# Changing a minibinder against A-type ATP synthase subunit E

The target is A-type ATP synthase subunit E: MSLQTVVEDIRDEARARAQEISDAADERAEEIIADAEADADQIREEREAEVERTIEQEREQRLSSAKLEAKQARLNARRDILEDVHGDVEDALAALEGDRREELTRALLDAAVDEFDDSDELSVYGRASDQSLLEDVLDDYDGATYAGERDCLGGVVVESNESRVRVNNTFDSILEDVWEDNLKAISDRLFEDQ

The starting binder is: SGEAERRRIRRRRNRKWIPMLELLLEIFEREKRGVQAEFDGLGDGSEEDRERKAMLQIQLNRFAKIIARARAILRMRRREMRE

In silico complex, binder last:
Amino acid sequence: MSLQTVVEDIRDEARARAQEISDAADERAEEIIADAEADADQIREEREAEVERTIEQEREQRLSSAKLEAKQARLNARRDILEDVHGDVEDALAALEGDRREELTRALLDAAVDEFDDSDELSVYGRASDQSLLEDVLDDYDGATYAGERDCLGGVVVESNESRVRVNNTFDSILEDVWEDNLKAISDRLFEDQ
Amino acid sequence: SGEAERRRIRRRRNRKWIPMLELLLEIFEREKRGVQAEFDGLGDGSEEDRERKAMLQIQLNRFAKIIARARAILRMRRREMRE
């Protein structure tokens, strides 16, 4: 074996060793890059899923809020119509004059007097502006006298001195009785079908 | 008797409710005429006008139902008074 052959063998072994080290480093680098890319993909996928969940949650909340607002708007419109009509009735009762006011007042007074014994002495109260009306009307009612004013839209409050019974047949009271028992219940049923 | 007492209570109630129901009908009819006049005064040219007419139509339909119901109640109460 020549000296030149020994030197070449040492150099070949050094090149092979260097190639093995380089190949191992390349493989390790490829693994590091592949792992980093896999981690990045996973982070991106998780972030995309999170964004999708957030968007869907916001959509559902907006839809739920819109449905609630629509329901509240329908209920408010229904209430507003009923309140407007009730207010118009009160204004009409306060503005009622002449024969129509007398007719309603007599009907309410008749109904009130009917709740007492014929022998009772009755004190009749009403709206301050109705004093002349009530004094004139009461000329037709034996045992009933005008006794003073009440804060109301019209009609009468009748009290017995003997039995201490009190009947409130003011426009306000009768309107609320009619409203609650007949019209509010009927109106609620009509709107339920919508 | 219990039946005679119940009839007396109904007649007393109806004596005060019938005049009130008659007045309510007049008011409902007047309010409906006002809504109808506003409806008839609007054109069809703008989206705002069409939306307003749709709302007024809802109100007109509700007034028609309330009026029909009040008339039916009034007829029933008047019949009870004649008994």
């Amino acid at each position: 074996m020549s000296l030149q052959t020994v030197v070449e063998d040492i150099r070949d072994e050094a090149r092979a060793r260097a190639q093995e080290i380089s190949d191992a480093a390349d493989e390790r680098a490829e693994e590091i890059i592949a792992d980093a890319e896999a981690d990045a993909d996973q982070i991106r996928e998780e972030r995309e899923a999170e964004v999708e969940r957030t968007i869907e949650q916001e959509r559902e909340q907006r839809l739920s809020s819109a449905k609630l607002e629509a329901k509240q708007a329908r209920l408010n419109a229904r209430r507003d119509i009923l309140e407007d009509v009730h207010g118009d009735v009160e204004d009409a009762l306060a503005a009622l004059e002449g024969d129509r006011r007398e007719e309603l007042t007599r009907a309410l007074l008749d109904a009130a007097v009917d709740e007492f014994d014929d022998s009772d002495e009755l004190s009749v109260y009403g709206r301050a502006s109705d004093q002349s009306l009530l004094e004139d009307v009461l000329d037709d009612y034996d045992g009933a006298t005008y006794a003073g004013e009440r804060d109301c839209l019209g009609g009468v409050v009748v009290e017995s001195n003997e039995s201490r019974v009190r009947v409130n047949n003011t426009f306000d009271s009768i309107l609320e009785d009619v409203w609650e028992d007949n019209l509010k219940a009927i109106s609620d049923r009509l709107f339920e079908d919508q | 008797s219990g039946e005679a007492e119940r009839r007396r209570i109904r007649r007393r109630r109806n004596r005060k409710w019938i005049p009130m129901l008659e007045l309510l009908l007049e008011i409902f009819e007047r309010e409906k005429r006002g809504v109808q006049a506003e409806f008839d005064g609007l054109g069809d040219g703008s989206e705002e006008d069409r939306e307003r007419k749709a709302m007024l139509q809802i109100q007109l339909n509700r007034f028609a139902k309330i009026i029909a119901r009040a008339r039916a109640i009034l007829r029933m109460r008047r019949r009870e008074m004649r008994e």

Every structure and outcome here is a model's prediction, and none is a laboratory measurement.

The first change is R62E, in the binder's second helix, where Arg62 rests against target Ile81. Is its effect on affinity positive, negative, or null?

Prediction: Strongly positive. Glu62 touches target Arg74 and forms a salt bridge with Arg78. An acid probably suits this positive patch much better than another arginine does. This variant becomes the working design.

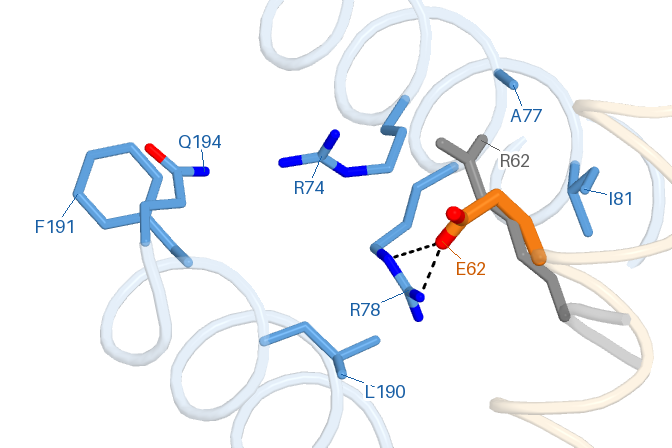
R62E, with the old side chain gray, the new one orange, and target residues including Arg74, Arg78 and Ile81 blue. Throughout, dashed lines are the polar contacts of just the one model drawn; a bond that most other predictions lack is treated as absent in the text.

Further along that helix, Ile73 contacts target Asn182. Is I73H expected to enhance or reduce affinity?

Prediction: Expected to reduce it sharply. His73 only grazes target Asp181, Asn182 and Ala185, suggesting that the polar ring fits less snugly than the branched hydrocarbon. Ile73 stays.

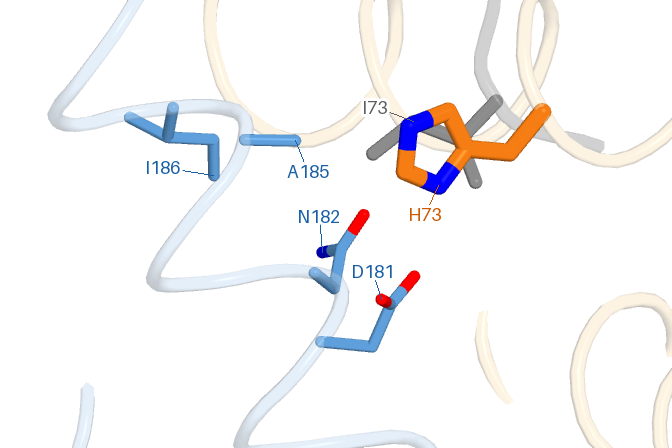
I73H beside target Asp181, Asn182, Ala185 and Ile186.

Gln59, also in the second helix, brushes target Ala77 and Ile81. Is Q59L predicted to improve on the working design?

Prediction: No, it is a large step backward. Leu59 settles against target Ile81, but the binder shifts, and its Met20 trades target Leu93 and Leu175 for Leu108 and Phe171. The local gain may come at the expense of the wider fit, and the change is dropped.

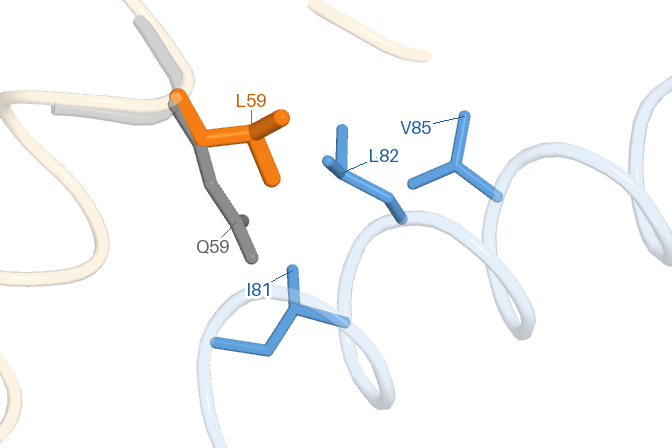
Q59L near target Ile81, Leu82 and Val85, with the old binder laid onto the new pose.

In the first helix, binder Glu31 touches target Val85 and sits near the similarly charged Asp88. In the second, Arg77 hydrogen-bonds to target Asn182. Is E31R with R77Y an upgrade for binding?

Prediction: Yes, a modelled upgrade, and both changes join the working design. Arg31 forms salt bridges with target Asp84 and Asp88, while Tyr77 keeps the bond to Asn182. Turning repulsion into attraction is a plausible explanation, though this variant cannot divide the credit between the changes.

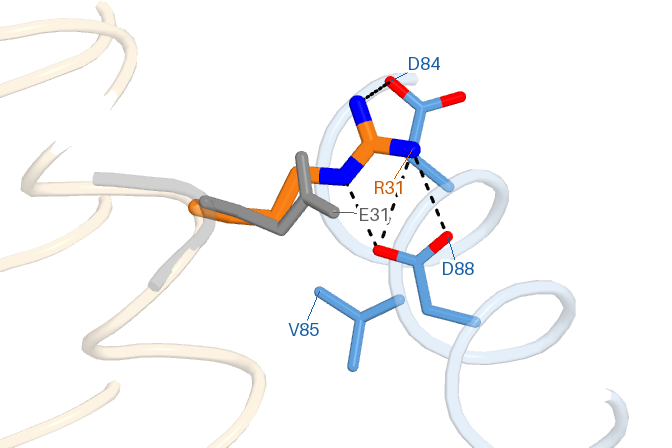
E31R beside target Asp84, Val85 and Asp88.

Arg15, in the binder's first helix, skims target Ala107, Asp110, Ala111 and Asp114. Does R15F improve complementarity at the interface?

Prediction: No, computed binding worsens greatly. Phe15 lies against target Ala107 and Asp110, and binder Arg8 loses its salt bridge to Asp114. This acidic stretch probably prefers a positive neighbour to an oily ring, so Arg15 remains.

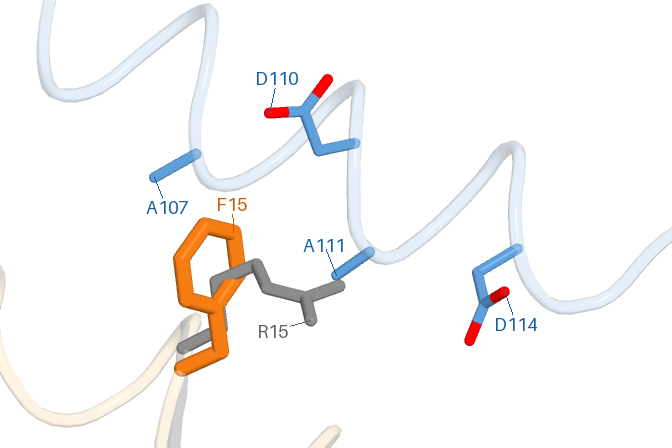
R15F with target Ala107, Asp110, Ala111 and Asp114.

Binder Ile27 contacts target Val85, Asp88 and Val89, while Arg31, a helical turn away, pairs with Asp84 and Asp88. How does predicted affinity respond to I27V with R31M?

Prediction: It falls steeply. Val27 retains only target Val89, and Met31 touches Asp84 and Val85 without salt bridges. Reduced packing and lost charge pairing could both contribute. Neither change is kept.

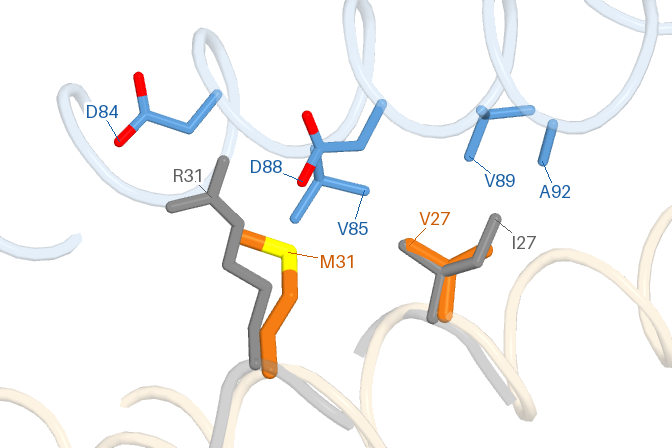
I27V and R31M near target Asp84, Val85, Asp88 and Val89.

Binder Glu62 lies against target Arg74 and Arg78, with a salt bridge to the latter. Is the effect of E62D on affinity positive, negative, or null?

Prediction: Negative. Asp62 keeps the bridge to target Arg78 but loses contact with Arg74. Aspartate is one carbon shorter, so reach seems to matter alongside charge. Glu62 stays.

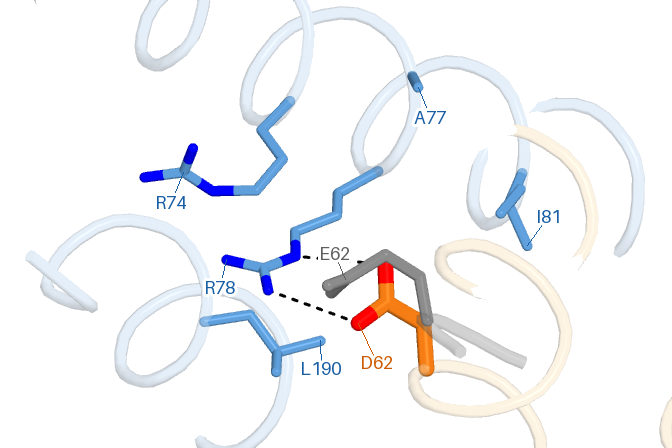
E62D beside target Arg74, Arg78 and Ile81.

In the second helix, binder Phe63 contacts target Ile81, and Ala70 just reaches target Ile186. Is F63M with A70S expected to enhance or reduce affinity?

Prediction: Expected to do neither, and the pair is set aside. Met63 still meets target Ile81, perhaps standing in for the ring, and Ser70 grazes Leu183. Binder Glu62 loses its salt bridge to target Arg78, and the contacts do not explain why that is tolerated.

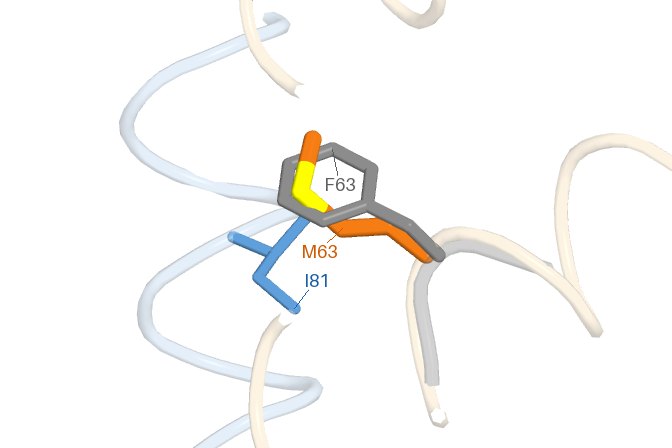
F63M next to target Ile81.

Arg30, in the binder's first helix, has no lasting contact with the target. Is R30K predicted to be an improvement?

Prediction: No, roughly equal. Lys30 also finds no regular partner, and exchanging positive side chains here probably alters little. The working design keeps Arg30.

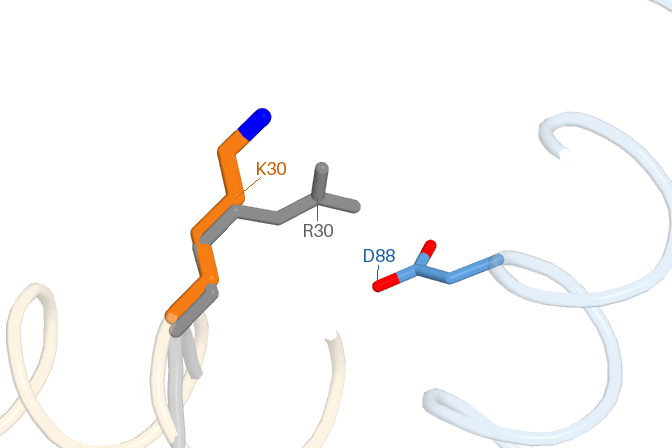
R30K with target Asp88.

E62R puts arginine back in place of binder Glu62, which touches target Arg74 and pairs with Arg78. Is this an upgrade for binding?

Prediction: No, a large modelled downgrade. Arg62 presses its positive charge close to target Arg78, likely replacing attraction with repulsion. This mirrors the first variant, and the change is discarded.

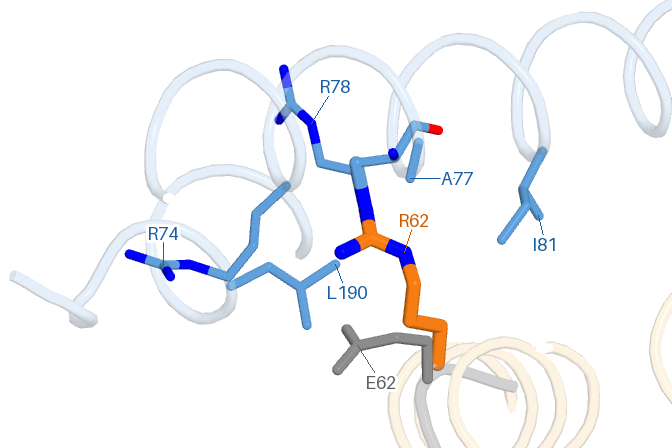
E62R near target Arg74, Arg78 and Ile81.

E62A instead trims that glutamate, beside target Arg74 and Arg78, to a methyl group. Does it improve complementarity?

Prediction: No, computed binding is much worse. Ala62 makes only glancing contact with target Arg78 and Ile81. Avoiding repulsion is apparently not enough, and the acid itself seems to contribute. Glu62 is retained.

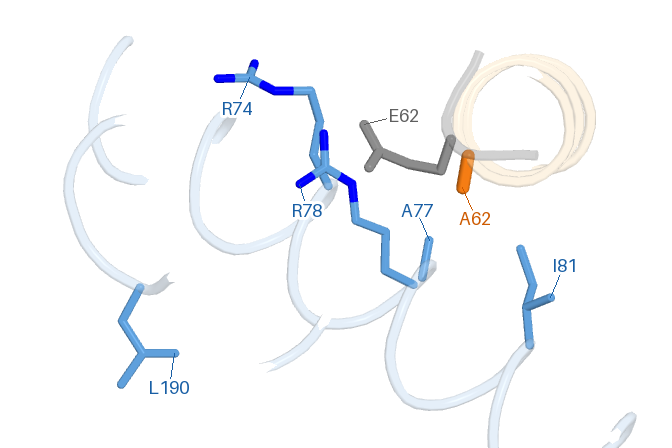
E62A with target Arg74, Arg78 and Ile81.

Early in the first helix, binder Arg8 forms a salt bridge with target Asp114 and hydrogen-bonds to its backbone. What happens to predicted affinity with R8Y?

Prediction: It holds steady. Tyr8 rests against target Asp114 and hydrogen-bonds to it, which may offset the lost charge pair. Arg8 stays.

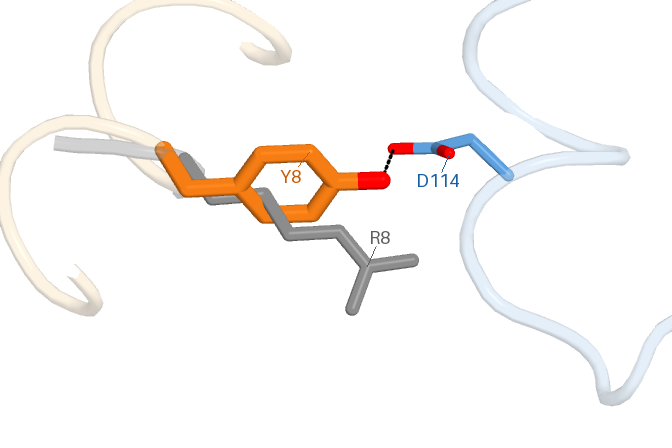
R8Y beside target Asp114.

Glu26, in the same helix, makes a salt bridge with target Arg100. Is the effect of E26Y on affinity positive, negative, or null?

Prediction: Null, and the change is not adopted. Tyr26 has no consistent target contact, so the bridge seems to add little, as is common when water competes for charged groups.

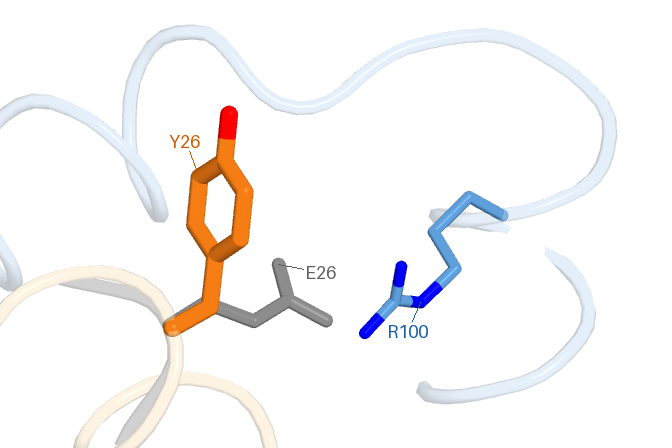
E26Y with target Arg100.

The ring of Trp17, in the binder's first helix, covers target Asp177, Val178 and Asp181. Is W17H expected to enhance or reduce affinity?

Prediction: Neither. His17 gives up target Asp181 but holds Asp177 and Val178, suggesting that a smaller ring is sufficient. Trp17 remains.

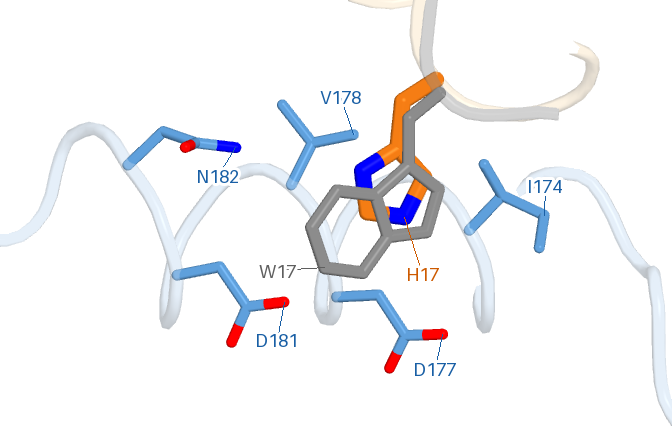
W17H near target Asp177, Val178 and Asp181.

Leu24, also in the first helix, nestles among target Val89, Leu175 and Trp179. Is L24I predicted to improve on the working design?

Prediction: Yes, an improvement, and it is carried forward. Ile24 has the same partners, so the contacts alone do not explain the gain. Branching nearer the backbone may suit the shape of this hydrophobic patch.

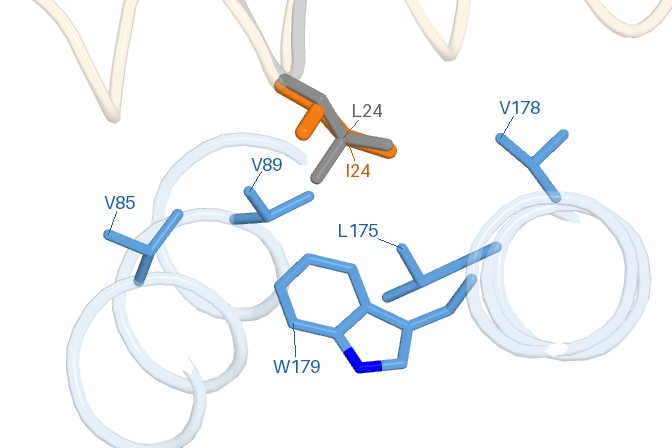
L24I among target Val89, Leu175 and Trp179.

Binder Met20 reaches from the first helix to target Leu93, Phe171, Ile174, Leu175 and Val178, while binder Gln59 lightly touches target Ala77 and Ile81. Is M20V with Q59F an upgrade for binding?

Prediction: No, a sideways move in the model. Val20 loses target Leu93 and Phe171, while Phe59 lies against Ala77, Asp80 and Ile81. A loss and a gain may cancel, or both changes may matter little. Neither is kept.

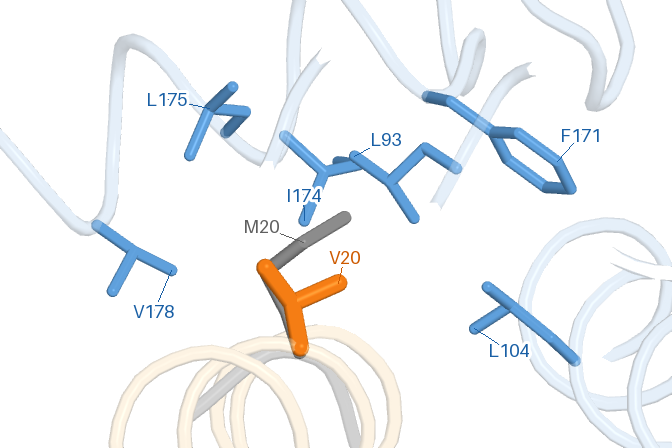
M20V near target Leu93, Phe171, Ile174, Leu175 and Val178.

The best design overall carries L24I, E31R, R62E and R77Y. It is predicted to be far better than the start, with a confidently modelled interface.

Its sequence is: SGEAERRRIRRRRNRKWIPMLELILEIFERRKRGVQAEFDGLGDGSEEDRERKAMLQIQLNEFAKIIARARAILRMYRREMRE

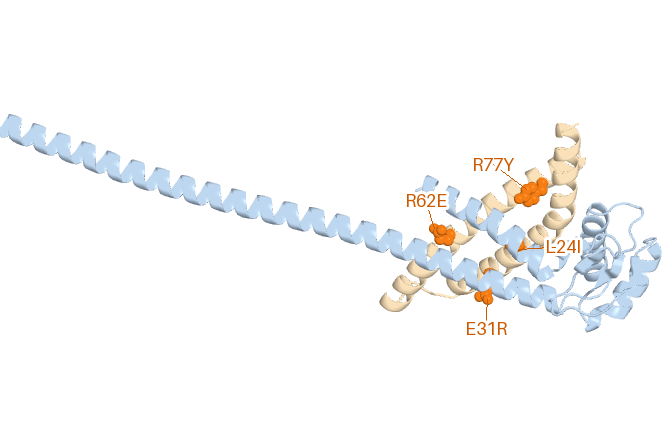
The final complex, with the target pale blue, the binder pale orange, and side chains that differ from the start as orange spheres.

For this target, the predictions favor a hydrophobic centre flanked by matched charges. Binder Met20, Ile24, Ile27 and Phe28 cover the target's nonpolar surface around Val85, Val89, Leu175 and Trp179, with isoleucine preferred to leucine at 24. The clearest preference is at binder position 62, where an acid, preferably glutamate, should face target Arg74 and Arg78. Binder Arg31, opposite target Asp84 and Asp88, is favored in combination with Tyr77, and Arg15 and Ile73 are worth keeping.

The predictions argue against arginine or alanine at binder position 62, phenylalanine at 15, leucine at 59, histidine at 73, and valine at 27 combined with methionine at 31. Positions 8, 17, 26 and 30 tolerate the substitutions tried, with no predicted gain.